Minibinder variants against a bacterial molybdenum cofactor carrier

The target is a bacterial molybdenum cofactor carrier: MRIVSGGQTGADRAALDAALELGLDAGGWVPRGRQAEDGIIPHRYGNLKEAESELPAVRTELNVRGSDATVIFSHGALSGGTALTEAIARKLAKPLLHLDLDRISELNASAELYDWLVRLRPGTLNVAGPRESQDPTIHAATKRVLIAALRRTKTGSTCHD

Starting binder: GMMKEFHKKLKEHGIESELDEEVGRLVGEKGDKKLVVYNYDGYAFLAYNDGKESLEMQTDDEAKYSEIKELFEKALKKMQ

This is the structural model for those sequences.
Amino acid sequence: MRIVSGGQTGADRAALDAALELGLDAGGWVPRGRQAEDGIIPHRYGNLKEAESELPAVRTELNVRGSDATVIFSHGALSGGTALTEAIARKLAKPLLHLDLDRISELNASAELYDWLVRLRPGTLNVAGPRESQDPTIHAATKRVLIAALRRTKTGSTCHD
Amino acid sequence: GMMKEFHKKLKEHGIESELDEEVGRLVGEKGDKKLVVYNYDGYAFLAYNDGKESLEMQTDDEAKYSEIKELFEKALKKMQ
């Protein structure tokens, strides 16, 4: 399974960090110039592709369009680029899971994500959510949930692919 | 509809533009000035950037589409 994101701080970065920790393929579309709110996206995040546009919305669309499924992490309601991610996924009829960590525990979110991934068996998973400035706790929470679910998929039903 | 109107205005002002019906996206470009609009099924998103200023708005309330149109006109003036 390949993990992709927009490379932004928060949920996006947590997805890339989780993939690297687990030895999974990581990538995704980022804005032209590799800009994020903390500066240039570090080169240790390999296989990132620069969109033709500097506008984050364009790379957001490319990541949804180019993935088999999208999972969104949040504490509460979606806004900004994360709400756009949801809207595009629904328009394109792409599989979408929203994990609102204000509504469910991390343990239950990890279990729900695992069950969803086992059912869908996506080749490429897009991960989205708020940036660190919008939610300073989302990076750690997203990473924990992803690692717990994705580690199980490596030892579970995906071994025959 | 709103997207076709926006696209027509971009073309009338010589701004390179492209409307993608599949995803409901309009892109406009002139040099470093970039505009994107997403609109479908009661949702609208607009973002503009020229390296100096960023404009952005989204809404799921059609009553607020007049604000999206105002922001588009502001971006259009900056792209001329």

All structures and changes in binding described here come from computer predictions of the interface, and none has been measured.

1. What happens with lysine in place of Arg25, lysine in place of Tyr38 and glutamate in place of Tyr40 in the binder? Result: Predicted binding is greatly reduced, so the starting binder remains the parent sequence. In the parent, Arg25 forms a salt bridge with target Glu61, Tyr38 hydrogen-bonds to that same glutamate, and Tyr40 rests against target Ala87 and Lys91. The variant has no reliable modelled position on the target. Charged side chains probably replace the two rings poorly, but no single edit can be blamed.

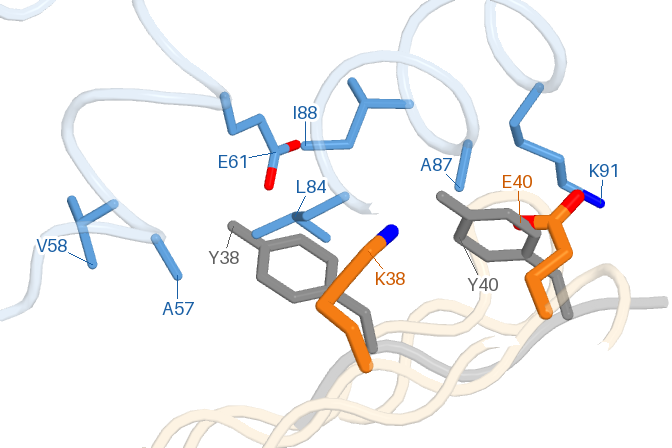
Lysine in place of Tyr38 and glutamate in place of Tyr40 near target Glu61, Leu84 and Lys91, with old side chains gray, new ones orange and target residues blue. Throughout, dashed lines are the polar contacts of just the one model drawn; only those that persist from model to model count as bonds in the text.

2. How does the binder fare with aspartate in place of Glu22? Result: The edit is expected to reduce affinity and is not kept. Glu22 lies in a binder loop and only grazes target Lys91. Aspartate keeps the charge but is one carbon shorter, so reach may matter. The variant's placement is uncertain, however, and that faint contact does not explain the loss.

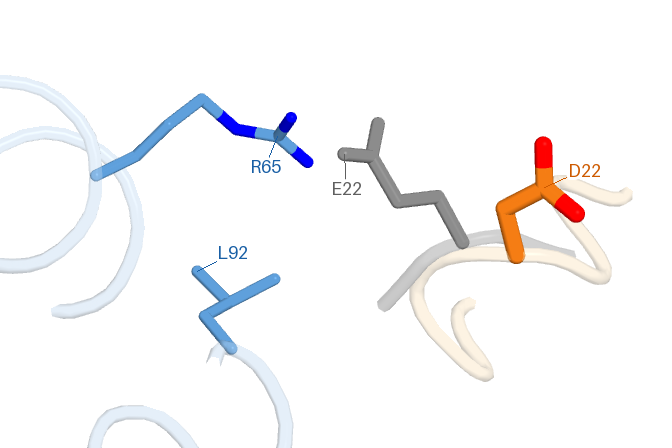
Aspartate in place of Glu22, overlaid on the parent's pose, with target Arg65 and Leu92.

3. What is the effect of glutamate in place of Tyr43? Result: The predicted effect is strongly negative, and the parent sequence stays. Tyr43, on the binder's fourth strand, covers the helical target residues Leu84 and Ala87. No dependable complex emerges for the variant. A carboxylate is costly to remove from water and probably suits this nonpolar patch much less than a ring does.

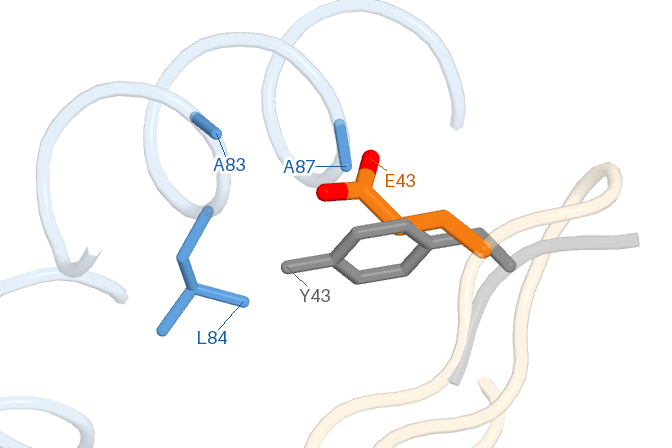
Glutamate in place of Tyr43, overlaid on the parent's pose, with target Ala83, Leu84 and Ala87.

4. What follows from glutamine in place of Arg25, valine in place of Leu35 and arginine in place of Tyr40? Result: Predicted binding falls sharply, and all three edits are dropped. How this variant would sit is unclear. Glutamine lacks the charge for a salt bridge with target Glu61, and arginine at binder position 40 could bring a positive charge near target Lys91. Binder Leu35 only brushes target Leu55 in the parent, but its share of the loss cannot be separated.

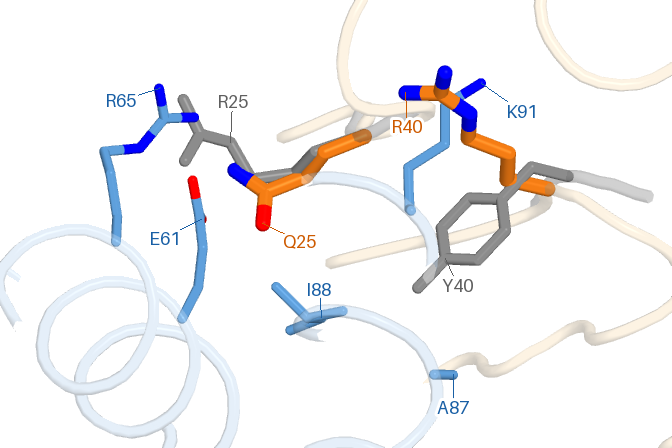
Glutamine in place of Arg25 and arginine in place of Tyr40, overlaid on the parent's pose, with target Glu61, Arg65 and Lys91.

5. What does leucine in place of Arg25 do? Result: It is expected to reduce affinity greatly, so arginine stays. From the binder's second strand, Arg25 lies against target Glu61 and pairs with its charge, while also sitting near the positive target Arg65. The leucine variant cannot be placed with confidence. This suggests that the salt bridge is worth more than relief from the nearby repulsion.

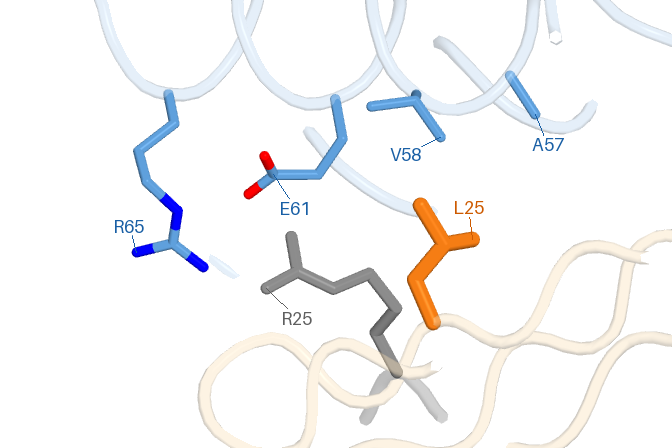
Leucine in place of Arg25, with target Glu61 and Arg65.

6. How does valine in place of Ala47 compare with the parent sequence? Result: Predicted binding is reduced, and the edit is set aside. Ala47, on the binder's fourth strand, makes only marginal contact with target Leu55, and the variant's binding arrangement is unresolved. A branched side chain may crowd its neighbors, though the contacts offer no clear cause.

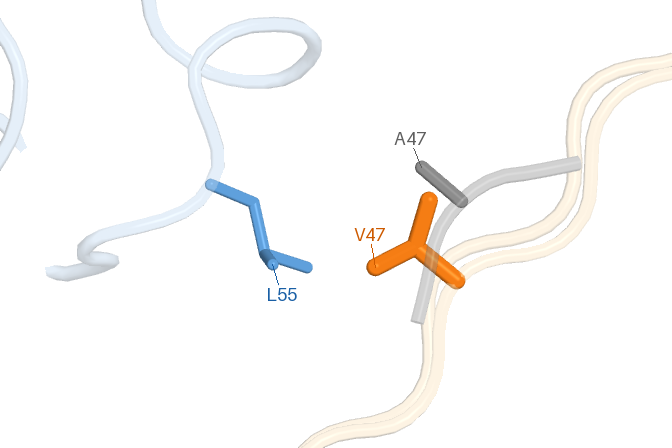
Valine in place of Ala47, with target Leu55.

7. What comes of aspartate in place of Glu22, isoleucine in place of Tyr40 and arginine in place of Gln58? Result: Predicted binding is greatly improved, and this variant becomes the parent sequence. On the binder's third strand, Ile40 gives up tyrosine's hydrogen bonds to the backbone of target Ala87 and Ile88, and nestles against both residues and target Lys91. Binder Arg58 still touches target Gly80 but lacks glutamine's hydrogen bond, while Asp22 hardly reaches target Lys91. Elsewhere, binder Asp41 gains a salt bridge with target Lys91, and binder Tyr43 gains contact with target Ala83 and a hydrogen bond to the backbone of target Leu84. Isoleucine may let the sheet fit the target helix more snugly. Since Asp22 alone is unfavorable, the gain probably comes from one or both of the other edits.

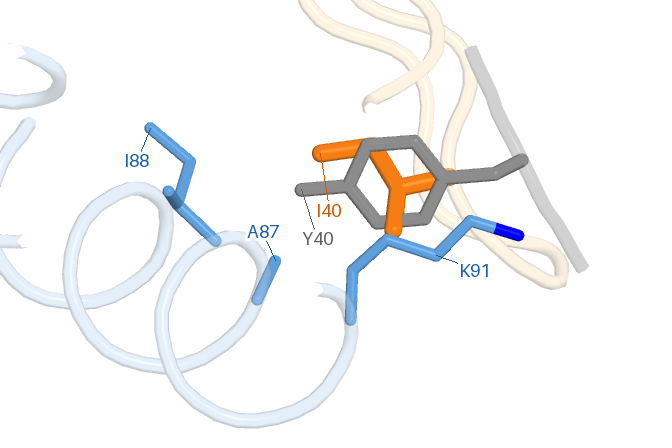
Isoleucine in place of Tyr40, with target Ala87, Ile88 and Lys91.

8. What happens with proline in place of Val23, tryptophan in place of Tyr38 and glutamate in place of Arg58? Result: The predicted effect is large and negative, leaving the parent sequence as it is. Pro23 touches target Lys91 instead of Glu61 and Leu92. Trp38 still lies on target Glu61, Leu84 and Ile88 but makes neither of tyrosine's hydrogen bonds, and Glu58 stays against target Gly80. Binder Asp20 also loses a salt bridge with target Arg65. The lost bonds may outweigh an accompanying easing of like-charge repulsion, though the edits' effects are entangled.

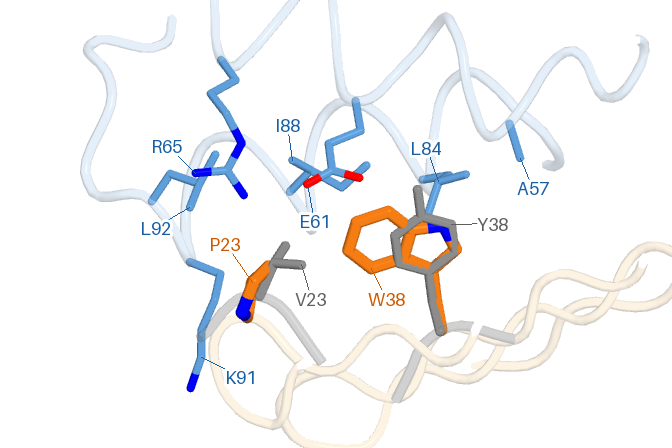
Tryptophan in place of Tyr38 and proline in place of Val23, with target Glu61, Ile88, Lys91 and Leu92.

9. What is the effect of asparagine in place of Val23? Result: Predicted binding is much reduced, and valine is retained. This binder loop residue sits against target Glu61 and Leu92, whereas the variant yields no trustworthy pose. Asparagine is similar in size but polar, so the site probably prefers a hydrophobic side chain.

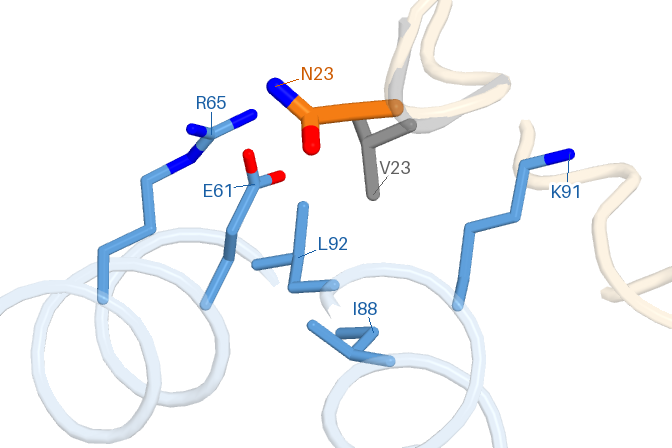
Asparagine in place of Val23, overlaid on the parent's pose, with target Glu61, Ile88 and Leu92.

10. How does the binder fare with phenylalanine in place of Tyr38? Result: The edit is expected to reduce affinity sharply and is not carried forward. The ring, on the binder's third strand, still meets target Glu61, Leu84 and Ile88 and also rests on target Ala57. Without the hydroxyl, however, the hydrogen bonds to target Glu61 and the Ala57 backbone disappear. Because the packing survives, the loss points to the hydroxyl's polar bonding.

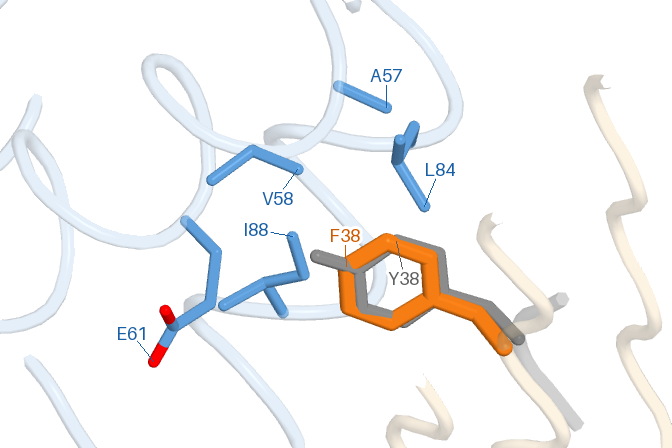
Phenylalanine in place of Tyr38, with target Ala57, Glu61, Leu84 and Ile88.

11. What does glutamate in place of Asp22 do? Result: It is expected to enhance affinity, and the variant becomes the parent sequence, restoring the starting residue here while keeping Ile40 and Arg58. Where aspartate only skims target Lys91, glutamate forms a salt bridge with target Arg65 and leans on target Leu92. Binder Val23 adds contact with target Ile88, although binder Tyr43 loses its hydrogen bond to the target backbone. The extra carbon probably supplies useful reach, in agreement with variant 2.

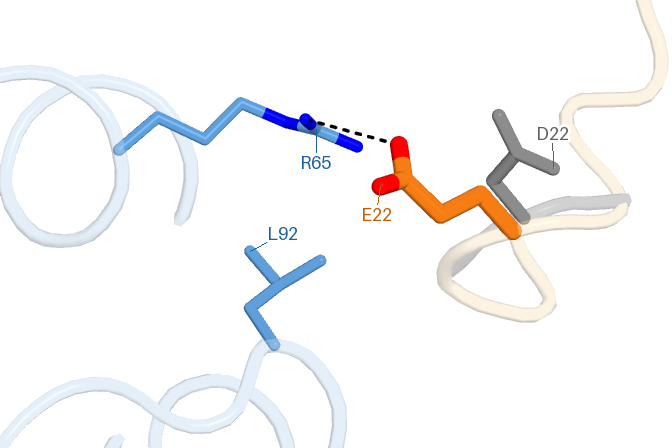
Glutamate in place of Asp22, with target Arg65 and Leu92.

12. How does leucine in place of Val23 compare with the parent sequence? Result: Predicted binding is essentially unchanged, and the parent keeps valine. Leucine maintains contact with target Glu61 and Leu92 and trades target Ile88 for Lys91. Next door, binder Glu22 loses its hold on target Arg65 and Leu92. A larger hydrophobic residue seems tolerated, perhaps because its own packing offsets what its neighbor gives up.

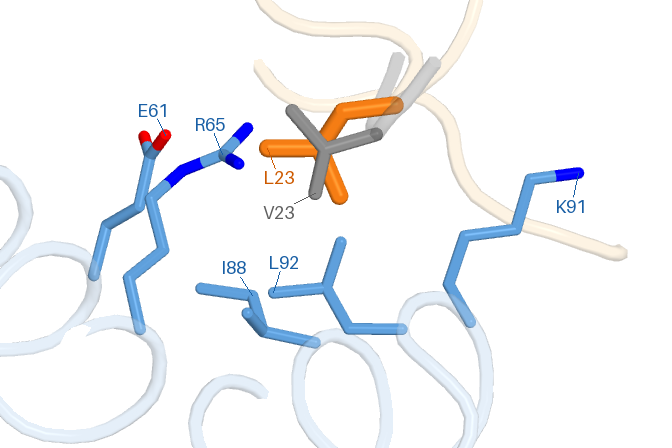
Leucine in place of Val23, with target Glu61, Ile88, Lys91 and Leu92.

13. What follows from glutamate in place of Asp32, arginine in place of Leu35 and phenylalanine in place of Tyr43? Result: The predicted effect is strongly negative, and none is adopted. In the parent, Asp32 and Leu35 make only glancing contact with target Glu54 and Leu55, respectively, while Tyr43 covers target Ala83, Leu84 and Ala87. The variant has no well-defined bound position. Arginine might disturb the binder's third strand, or the tyrosine hydroxyl might matter, but the contacts do not settle the cause.

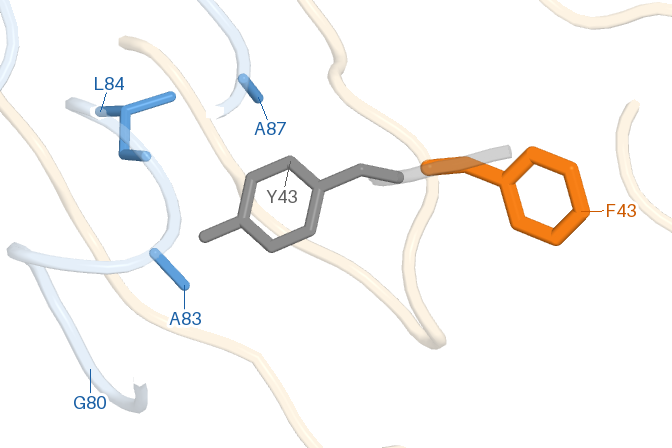
Phenylalanine in place of Tyr43, overlaid on the parent's pose, with target Ala83, Leu84 and Ala87.

14. What comes of leucine in place of Val23, asparagine in place of Arg25 and phenylalanine in place of Tyr43? Result: Predicted binding drops steeply, so the parent sequence stands. The modelled complex is too uncertain to show new contacts. Leu23 alone is about neutral, which directs suspicion to the other edits. Short, uncharged asparagine cannot keep the salt bridge with target Glu61, but Phe43 may also contribute.

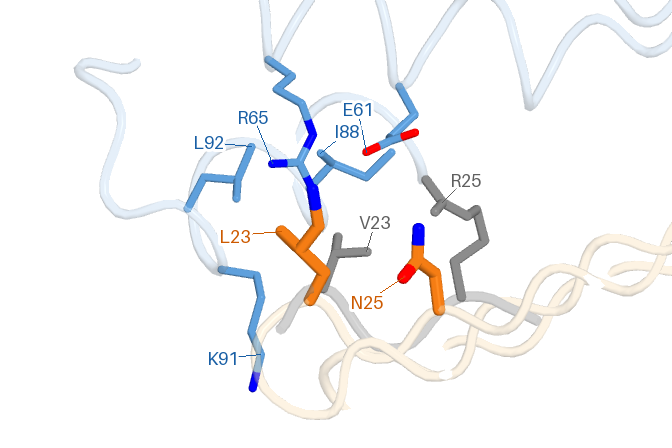
Leucine in place of Val23 and asparagine in place of Arg25, with target Glu61, Arg65 and Leu92.

15. What happens with tryptophan in place of Leu35, isoleucine in place of Tyr38 and valine in place of Asp41? Result: Together they are expected to reduce affinity greatly and are discarded. No convincing pose is found. Isoleucine cannot supply tyrosine's hydrogen bond to target Glu61, and valine cannot pair with the charge of target Lys91. Tryptophan adds bulk at the interface's edge, near target Leu55. Any of these could play a part.

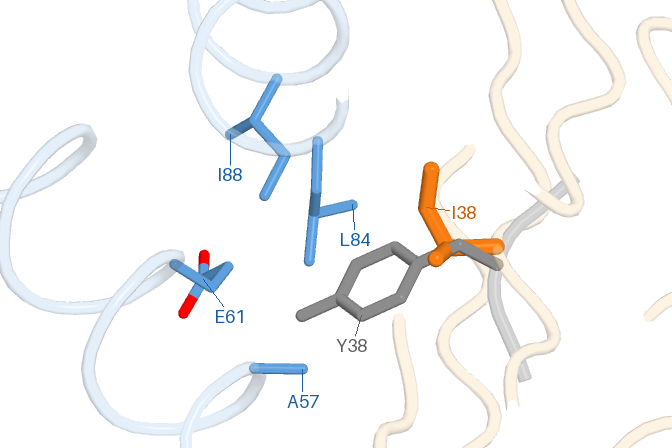
Isoleucine in place of Tyr38, with target Glu61, Leu84 and Ile88.

16. What is the effect of glutamine in place of Asp20, isoleucine in place of Tyr38 and aspartate in place of Ile40? Result: Predicted binding is greatly reduced, and the parent sequence is retained. The variant's orientation on the target is in doubt. On the binder's first strand, glutamine removes a charge that sits near target Glu61 but also pairs with target Arg65. Binder position 38 again loses its ring and hydroxyl, and Asp40 would put a charge against nonpolar target Ala87 and Ile88. Each is a plausible cost, though none is isolated.

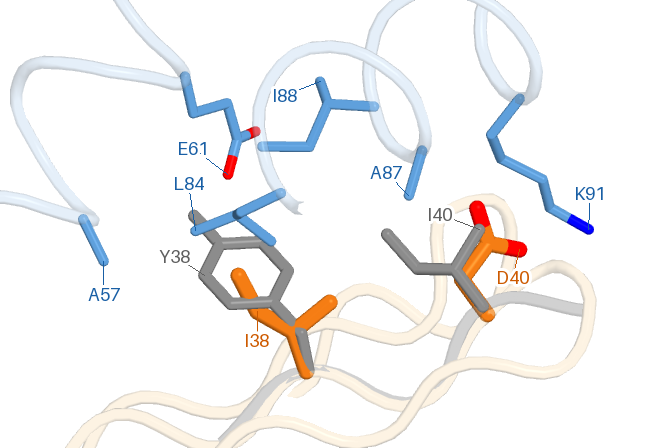
Isoleucine in place of Tyr38 and aspartate in place of Ile40, overlaid on the parent's pose, with target Glu61, Ala87, Ile88 and Lys91.

The best design overall is variant 11: GMMKEFHKKLKEHGIESELDEEVGRLVGEKGDKKLVVYNIDGYAFLAYNDGKESLEMRTDDEAKYSEIKELFEKALKKMQ

It differs from the start by isoleucine in place of Tyr40 and arginine in place of Gln58. Its predicted binding is greatly improved over the start, and its interface is modelled with confidence.

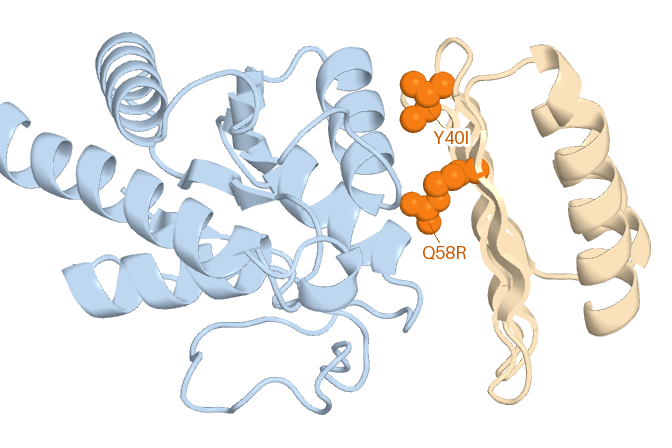
The whole final complex, with the target pale blue, the binder pale orange and side chains that differ from the start as orange spheres.

The predictions favor a binder sheet that lays nonpolar side chains across the target's helices and satisfies the charges beside them. The clearest preferences are for binder Tyr38 and Arg25, which engage target Glu61 through a hydrogen bond and a salt bridge; Tyr43, over target Ala83, Leu84 and Ala87; and valine or leucine at binder position 23, against target Leu92. Binder position 22 does better with glutamate, which reaches target Arg65, than with aspartate. Binder Ile40 and Arg58 are favored as a pair, the first lying on target Ala87, Ile88 and Lys91, and the second hydrogen-bonding to the backbone of target Gly80 in the final model.

Other roles rest mainly on modelled contacts. Binder Asp20 and Asp41 pair with target Arg65 and Lys91, respectively, binder Lys34 and Val36 meet target Leu55, and binder Phe45 covers target Ala57 and Leu84.

The predictions disfavor removing the hydroxyl at binder position 38 or the positive charge at 25, and placing asparagine at 23, glutamate at 43 or valine at 47. Charged residues at binder position 40 also look unfavorable, although that evidence comes only from combined edits.